Mutating a nanobody against a nuclear transport factor 2 family protein

The target is a nuclear transport factor 2 family protein from Oscillatoriales: MTEEENLKIVQTIVQNYEEGKALTPSEEYLAKDIEWIVSGSIDDPLTGRYVGIEQVEQLFAIFNHIVDGGRHETKEYIVQGDKVVVCGEERIQFKNNGRNVQSSFVYVITLREGKIVQWRVIYGYP

The starting nanobody, numbered sequentially like the target, is: QVQLQESGGGLVQAGGSLRLSCAASGSSFPIKFMGWYRQAPGKQREFVAISVAEYLLYAGSVKGRFTISRDNAKNTVYLQMNSLEPEDTAVYYCNVAIVEGMYWGQGTQVTVSA

Modelled complex:
């Protein structure tokens, strides 16, 4: 089923991250023209729009450089048509100073033909 | 802390309509995720409808009969429920997410009689 397949793809990516793997989603799941949108204040260095695999890999590299880990706990998955919404809570531990930030996260993820074409971070970090 | 005030539930005949509302107060920031879940006796809580960013999403069982809308000036989300069926009987919960966390209302009962 298309919704079930979309959900499984998103769950795999999120669960791999929650299992302590680096944030490096497989190119198997990402469309070449992927658009990754991080909503946030203009003062947040991650806020922005990242287009294509290379820019998304740059975003992940920046994030992995400044974050030492933490806790990412998904509470809800919502699937309808080509969209999967992921909600939960996270704590981010920053490298070099050990500072912790607690936040909710909300992602709106759009898939096409089994690949992610857009990932919008409404709240939280990539 | 965010506080949620739900209203609009009640008893209605099959084929009838109800409108739920949920007003959120106590947030200094725009609320970008608001929606509705429901729980029938003996069942798990299930998604009904959400408004997230510019998107409106509906569970398959309610699509075409229910309409979610919101008034951003009042931080209020609505659920217009038309063509109600006995299977729609449940406690309906408002749900919002803000940067500080996810919040749930206390619920409002909807009962649809044959």
């Amino acid at each position: 089923m298309t919704e079930e397949e979309n959900l499984k793809i998103v769950q795999t990516i999120v669960q791999n991250y929650e299992e302590g793997k680096a944030l490096t989603p497989s190119e198997e799941y990402l469309a070449k023209d992927i658009e990754w949108i991080v909503s946030g204040s203009i003062d947040d260095p991650l806020t922005g729009r990242y287009v294509g695999i290379e820019q998304v890999e740059q975003l992940f590299a920046i994030f992995n450089h400044i974050v030492d880990g933490g806790r990412h706990e998904t509470k809800e998955y919502i699937v309808q048509g080509d969209k999967v919404v992921v909600c939960g809570e996270e704590r981010i531990q920053f490298k070099n100073n050990g500072r912790n930030v607690q936040s909710s996260f909300v992602y709106v993820i759009t898939l096409r033909e089994g690949k992610i074409v857009q990932w919008r971070v409404i709240y939280g970090y990539p | 802390q965010v506080q949620l005030q739900e209203s609009g539930g009640g008893l209605v005949q099959a084929g009838g309509s109800l409108r739920l509302s949920c007003a959120a107060s106590g947030s200094s920031f725009p609320i970008k995720f608001m929606g509705w879940y429901r729980q029938a006796p003996g069942k798990q809580r299930e998604f009904v409808a959400i408004s997230v960013a510019e998107y409106l999403l509906y569970a398959g069982s309610v699509k075409g009969r229910f309409t979610i809308s919101r008034d951003n000036a009042k931080n209020t989300v609505y659920l217009q429920m038309n063509s109600l069926e006995p299977e729609d009987t449940a406690v309906y919960y408002c749900n919002v997410a803000i940067v500080e966390g996810m919040y749930w209302g206390q619920g409002t009962q909807v009962t649809v009689s044959a």

All structures and outcomes here come from computational predictions of the interface, not from measurements.

The first mutant has phenylalanine in place of Met102, a CDR3 residue that packs against the target's Cys87. It is a better predicted binder and becomes the best design so far. The ring keeps Cys87 and also reaches the target's Gly88, Ser104 and Val106, while the nanobody's Tyr37 gains a hydrogen bond to target Glu76. A broad, flat side chain probably covers these small strand residues more fully than methionine can.

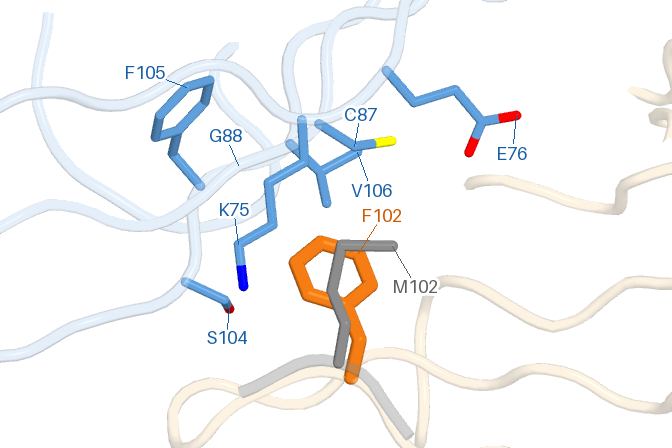
Phenylalanine in place of Met102 near target Cys87, Gly88, Ser104 and Val106, with the old side chain gray, the new one orange and the target blue. The close-ups each come from a single predicted structure, whose polar contacts are dashed; the text counts only contacts that most of the models share.

With Phe102 retained, arginine is tried in place of Val99, which in CDR3 packs on the target's Tyr123 and forms backbone hydrogen bonds with its Ser104. The calculation disfavors this mutant. Arginine keeps the backbone pairing and adds hydrogen bonds to target Ser103 and Gly124, but leaves Tyr123. The new polar contacts may not repay the cost of confining a long, charged side chain.

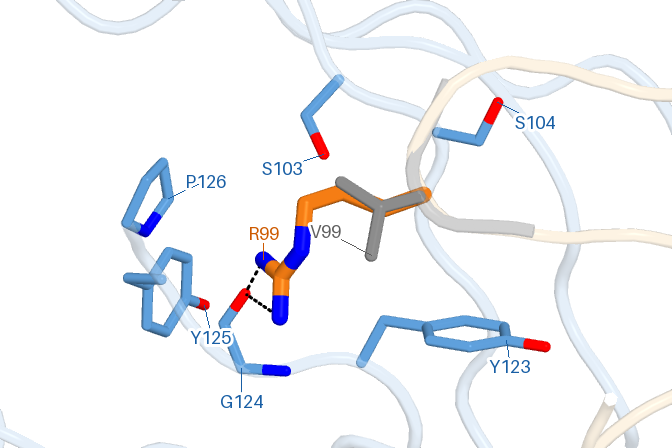
Arginine in place of Val99, near target Ser103, Ser104, Tyr123 and Gly124.

Next comes methionine in place of Phe33, a CDR1 residue resting on the target's Cys87 and Val106. The result is a poorer predicted binder. Methionine touches the same residues, so contacts alone do not explain the loss; a rigid ring may simply fill the space better.

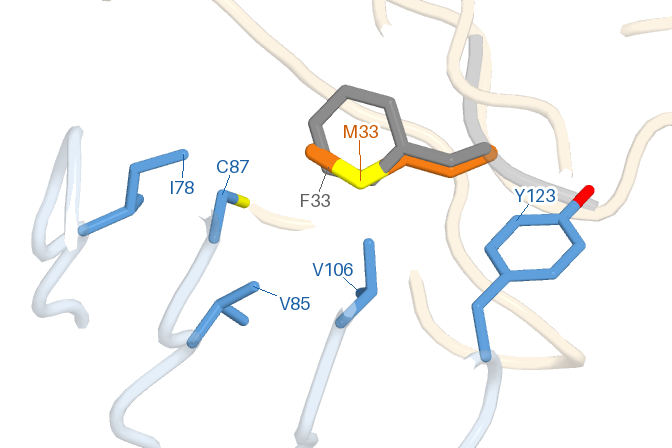
Methionine in place of Phe33, near target Ile78, Cys87 and Val106.

Another mutant puts isoleucine in place of both Leu57, which packs from CDR2 on the target's Gln80, and Val99, beside the target's Ser104 and Tyr123. The pair is disfavored. Ile57 still touches Gln80, and Ile99 keeps its backbone bonds but loses Tyr123. Shape may matter even among similar hydrophobic residues, though neither mutation can be blamed individually.

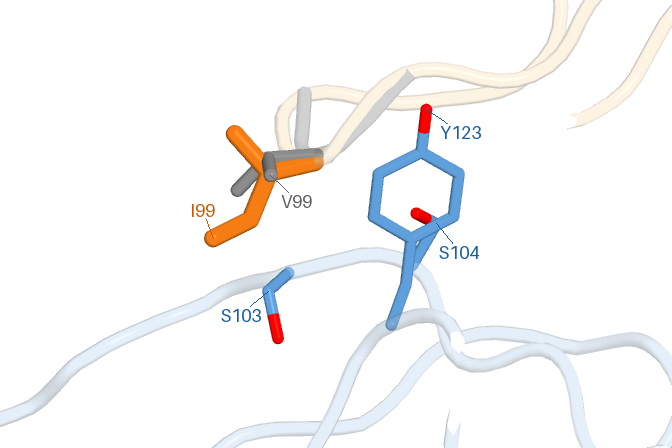
Isoleucine in place of Val99, near target Ser103, Ser104 and Tyr123.

Glutamate in place of Tyr55 is combined with lysine in place of Ala97. In CDR2, Tyr55 packs on the target's Lys83, Val108 and Arg120 and hydrogen-bonds to its Gln118 and Arg120; in CDR3, Ala97 touches the target's Tyr123 and bonds to it through the backbone. The calculation favors this mutant, which becomes the best design so far. Glu55 retains only Lys83. Lys97 keeps the backbone bond, lies across target Cys87 and Val106, and forms a salt bridge with target Glu76. Lysine plausibly suits this site because its hydrocarbon stem covers nonpolar surface while its tip meets an opposite charge, but this pair does not apportion the credit.

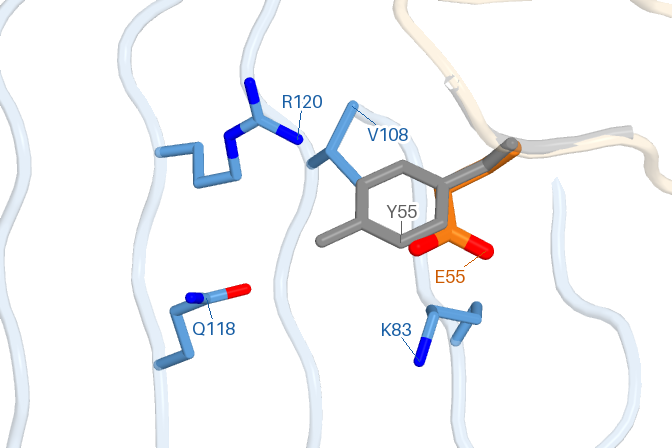
Glutamate in place of Tyr55, near target Lys83, Val108, Gln118 and Arg120.

On this background of Glu55, Lys97 and Phe102, phenylalanine goes in place of Leu57 and arginine in place of Tyr58. Both original CDR2 residues meet the target's Gln80, by packing and by a backbone hydrogen bond respectively. This is a much poorer predicted binder. The nanobody shifts, neither new residue holds a steady contact, and its Glu54 loses a salt bridge to target Arg120. This stretch of CDR2 may help set the binding orientation.

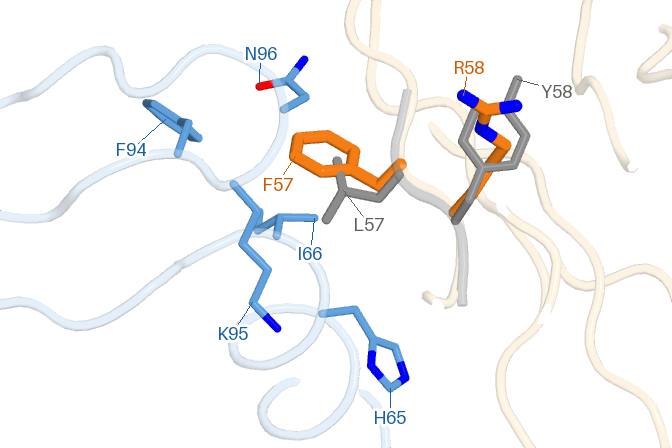
Phenylalanine in place of Leu57 and arginine in place of Tyr58, with the designs superimposed near target His65, Ile66 and Phe94.

Leucine is then placed at two CDR3 positions: Gly101, whose backbone hydrogen-bonds to the target's Ser104, and Phe102, which covers the target's Lys75, Cys87, Gly88 and Ser104. The calculation strongly disfavors the mutant and finds no reliable binding arrangement. Losing either glycine's flexibility or the ring's packing could be responsible.

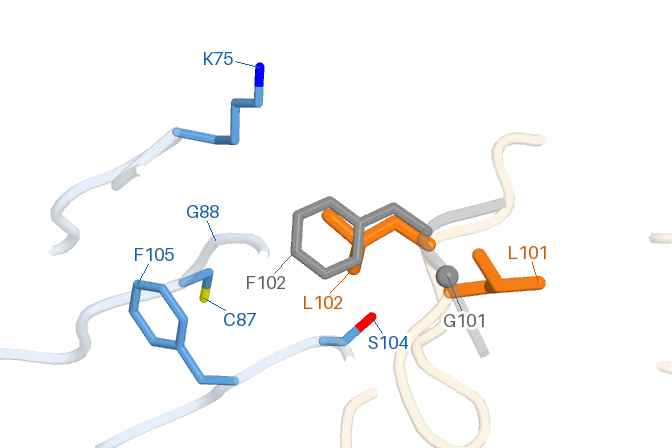
Leucine in place of Gly101 and Phe102, superimposed near target Lys75, Cys87, Gly88 and Ser104.

Tryptophan in place of Val52 accompanies asparagine in place of Leu57. These CDR2 residues pack on the target's Val108 and Gln80, respectively. A far poorer predicted binder results. The nanobody docks differently, with Trp52 on target Pro45, Ile66 and Phe94, and Asn57 on Ile66. Tryptophan may be too large for the original site, although the polar residue at 57 could also contribute.

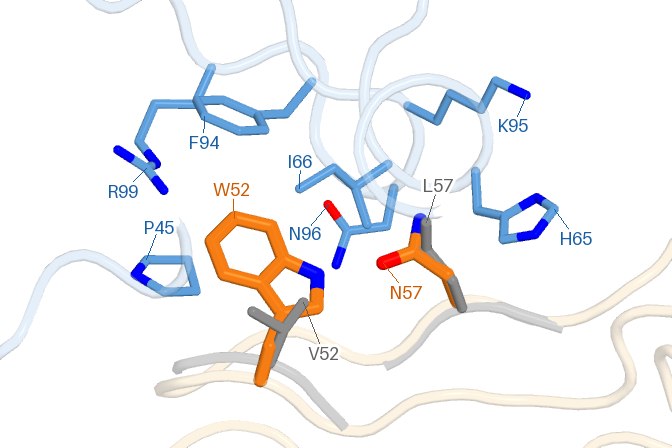
Tryptophan in place of Val52 and asparagine in place of Leu57, with the designs superimposed near target Pro45, Ile66 and Phe94.

Methionine in place of Phe33 returns, now with phenylalanine in place of Lys97. In the best design so far, Phe33 packs on the target's Ile78 and Cys87, and Lys97 bridges to its Glu76. This combination is strongly disfavored. Met33 touches target Cys87 and Val106, while Phe97 spreads over target residues 104 to 106 and 122 to 124. The salt bridges to Glu76 and Arg120 disappear, as does the hold of the nanobody's Lys32 on target Tyr123. Extra packing apparently cannot replace these interactions.

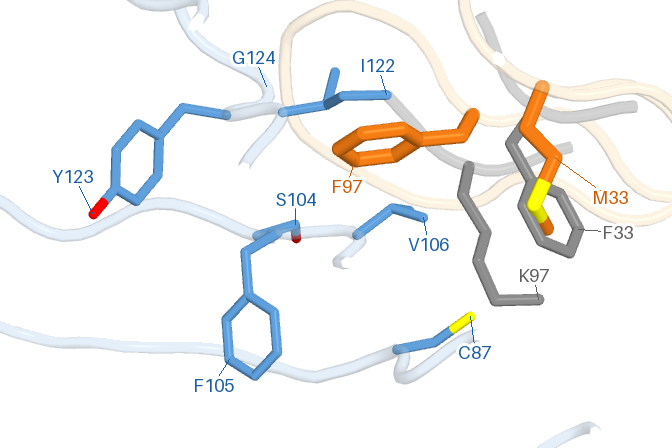
Phenylalanine in place of Lys97 and methionine in place of Phe33, near target Cys87, Val106, Ile122 and Tyr123.

The next mutant has glutamate in place of Lys32 and arginine in place of Leu57. Lys32, in CDR1, packs on the target's Ile122 and Tyr123 and makes a backbone hydrogen bond to the latter; Leu57 rests on the target's Gln80. It is a much poorer predicted binder, and the model cannot place it with confidence. Both mutations alter charge at packing positions, and either might disturb the fit.

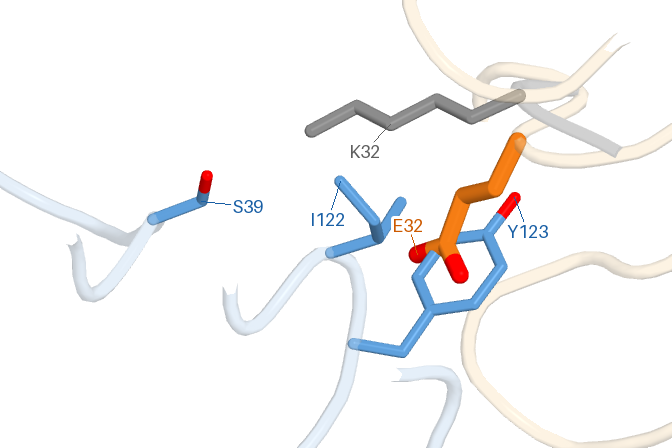
Glutamate in place of Lys32, superimposed near target Ser39, Ile122 and Tyr123.

Aspartate in place of Glu54 is paired with tryptophan in place of Lys97. The original residues form salt bridges to the target's Arg120 and Glu76, respectively. The calculation weighs heavily against this mutant, giving no dependable complex. Aspartate may be too short to reach its partner, and tryptophan is bulky and uncharged, but their effects cannot be separated.

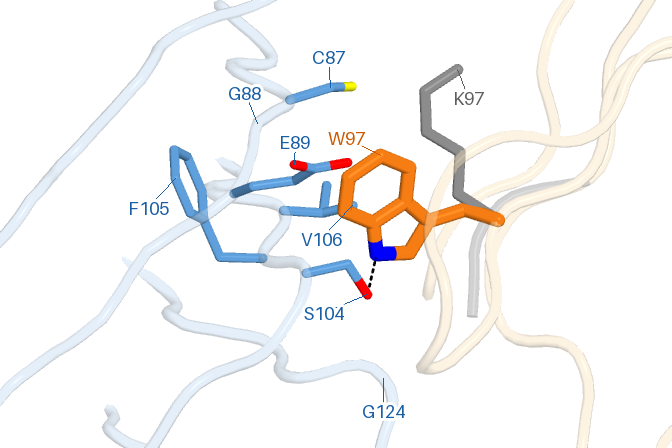
Tryptophan in place of Lys97, near target Cys87, Ser104, Phe105 and Val106.

Glycine in place of Lys97, on its own, removes the side chain that spans the target's Cys87 and Val106 to reach Glu76. The mutant is a far poorer predicted binder. The backbone bond to target Tyr123 survives, and the nanobody's Phe33 and Phe102 take up contact with Val106, but the salt bridge is gone. Lysine's side chain therefore seems important, though glycine may also loosen the loop.

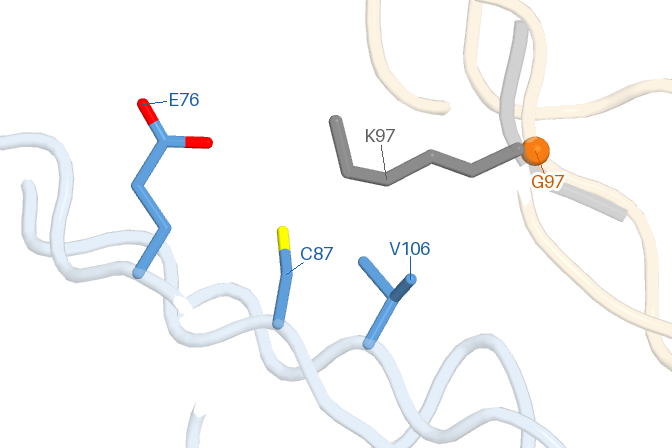
Glycine in place of Lys97, near target Glu76, Cys87 and Val106.

Leucine is tried in place of Tyr58, whose backbone hydrogen-bonds to the target's Gln80. The calculation rates it about the same, and the best design so far stands. Leu58 only grazes Gln80, suggesting that neither the tyrosine ring nor that bond contributes much.

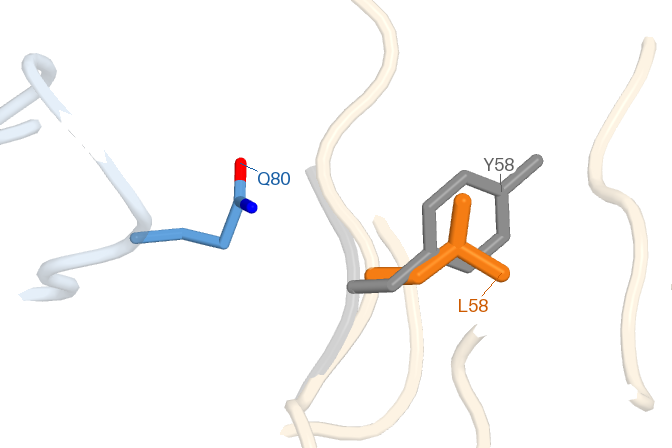
Leucine in place of Tyr58, beside target Gln80.

Leucine in place of Phe33 alters the residue lying on the target's Ile78 and Cys87. This mutant is strongly disfavored. Leucine makes only glancing contact with target Val85, Cys87 and Val106, and the nanobody's Val99 loses a hydrogen bond to target Ser104. Together with the methionine result, this suggests that hydrophobicity is insufficient here without the ring's size and shape.

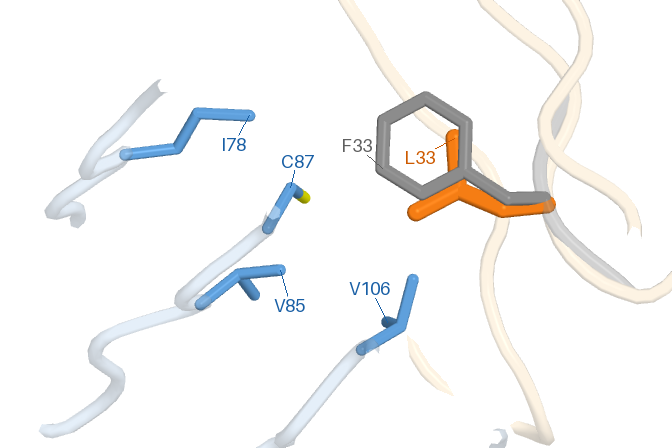
Leucine in place of Phe33, near target Ile78, Val85, Cys87 and Val106.

Glycine in place of Val52 comes with arginine in place of Lys97, changing the residues that meet the target's Val108 and Glu76, respectively. The outcome is a much poorer predicted binder with no well-defined position on the target. Arginine preserves the charge, but its broader tip may fit badly, or the gap left by valine may be the cause.

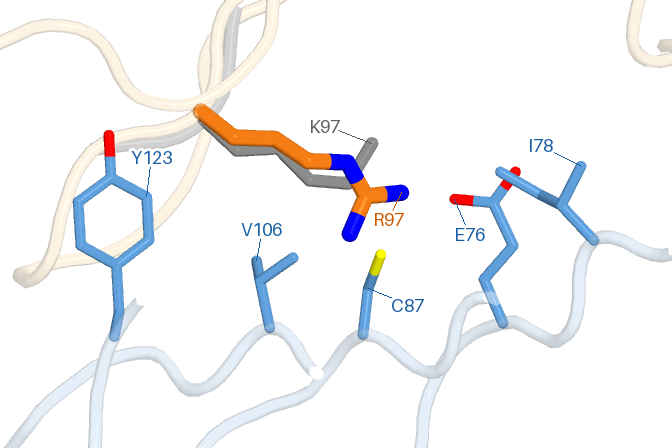
Arginine in place of Lys97, superimposed near target Glu76, Ile78, Cys87 and Val106.

Alanine in place of Lys97 and methionine in place of Phe102 restore the starting residues at two positions that cover the target's Cys87 and its neighbors. The calculation strongly disfavors the reversal. Ala97 keeps only the backbone bond to target Tyr123, Met102 touches only Cys87, and both Lys97's salt bridge and Tyr37's hydrogen bond to target Glu76 are lost. Glu55, the sole remaining mutation, evidently cannot sustain the predicted gain alone.

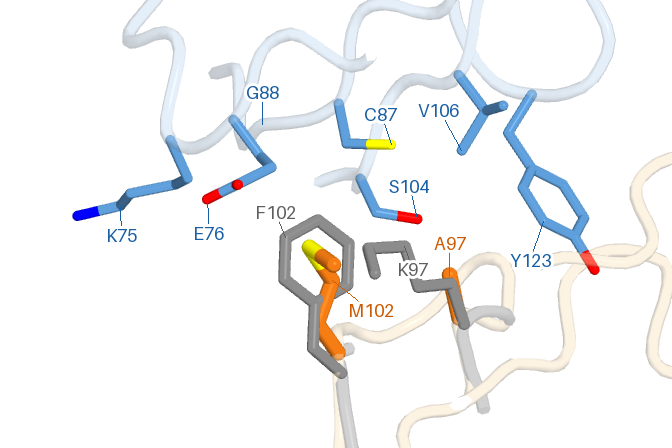
Alanine in place of Lys97 and methionine in place of Phe102, near target Glu76, Cys87, Ser104 and Tyr123.

Leucine in place of Gly101, whose backbone bonds to the target's Ser104, is now tested singly. It gives a far poorer predicted binder, for which no trustworthy complex emerges. The loop probably needs glycine's small size or backbone freedom. This mutation could account for the earlier double-leucine result, leaving the effect of Leu102 unknown.

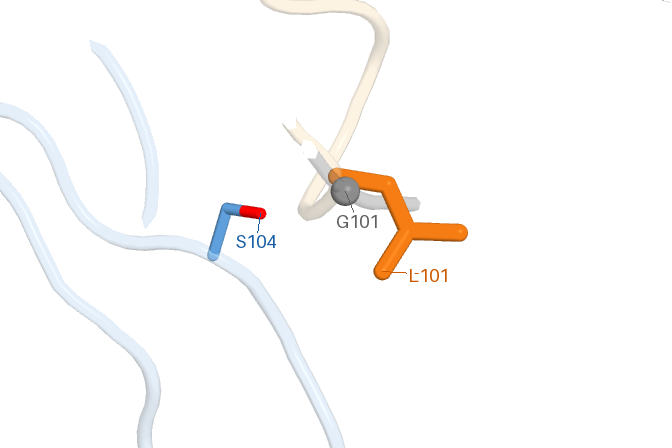
Leucine in place of Gly101, superimposed beside target Ser104.

The best design overall carries Glu55, Lys97 and Phe102. It has a confidently modelled interface and is a far better predicted binder than the starting nanobody: QVQLQESGGGLVQAGGSLRLSCAASGSSFPIKFMGWYRQAPGKQREFVAISVAEELLYAGSVKGRFTISRDNAKNTVYLQMNSLEPEDTAVYYCNVKIVEGFYWGQGTQVTVSA

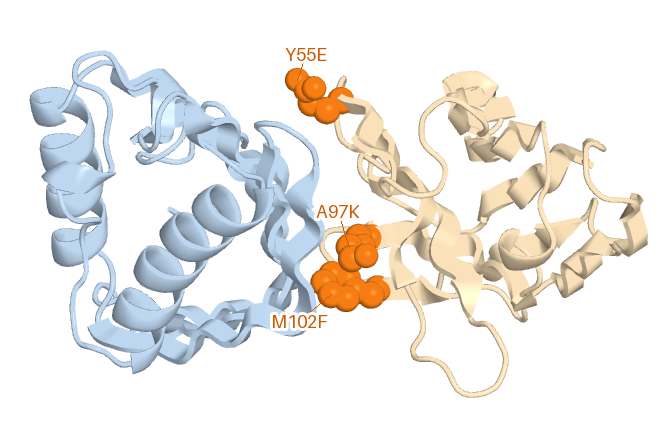
The whole final complex, with the target pale blue, the nanobody pale orange and the side chains that differ from the start as orange spheres.

Against this target, the predictions favor covering the strand surface around Cys87 while satisfying the charges beside it. On the nanobody, that means phenylalanine at 33 and 102, lysine at 97 to reach target Glu76, and glycine at 101 and valine at 99 along target Ser104. The favored design also keeps Lys32 against target Tyr123, Val52 on Val108, Leu57 on Gln80 and Glu54 paired with Arg120, although these nanobody positions are only ever mutated alongside others. Its framework residues Tyr37 and Phe47 meet target Glu76 and Ile78. Position 58 tolerates leucine, and the separate value of Glu55 is unresolved.

The predictions argue against replacing the ring at 33 with methionine or leucine, putting arginine at 99, adding bulk at 101, or giving up the lysine at 97. Additional contacts are not favored in themselves when they come at the cost of the salt bridges and close packing already present.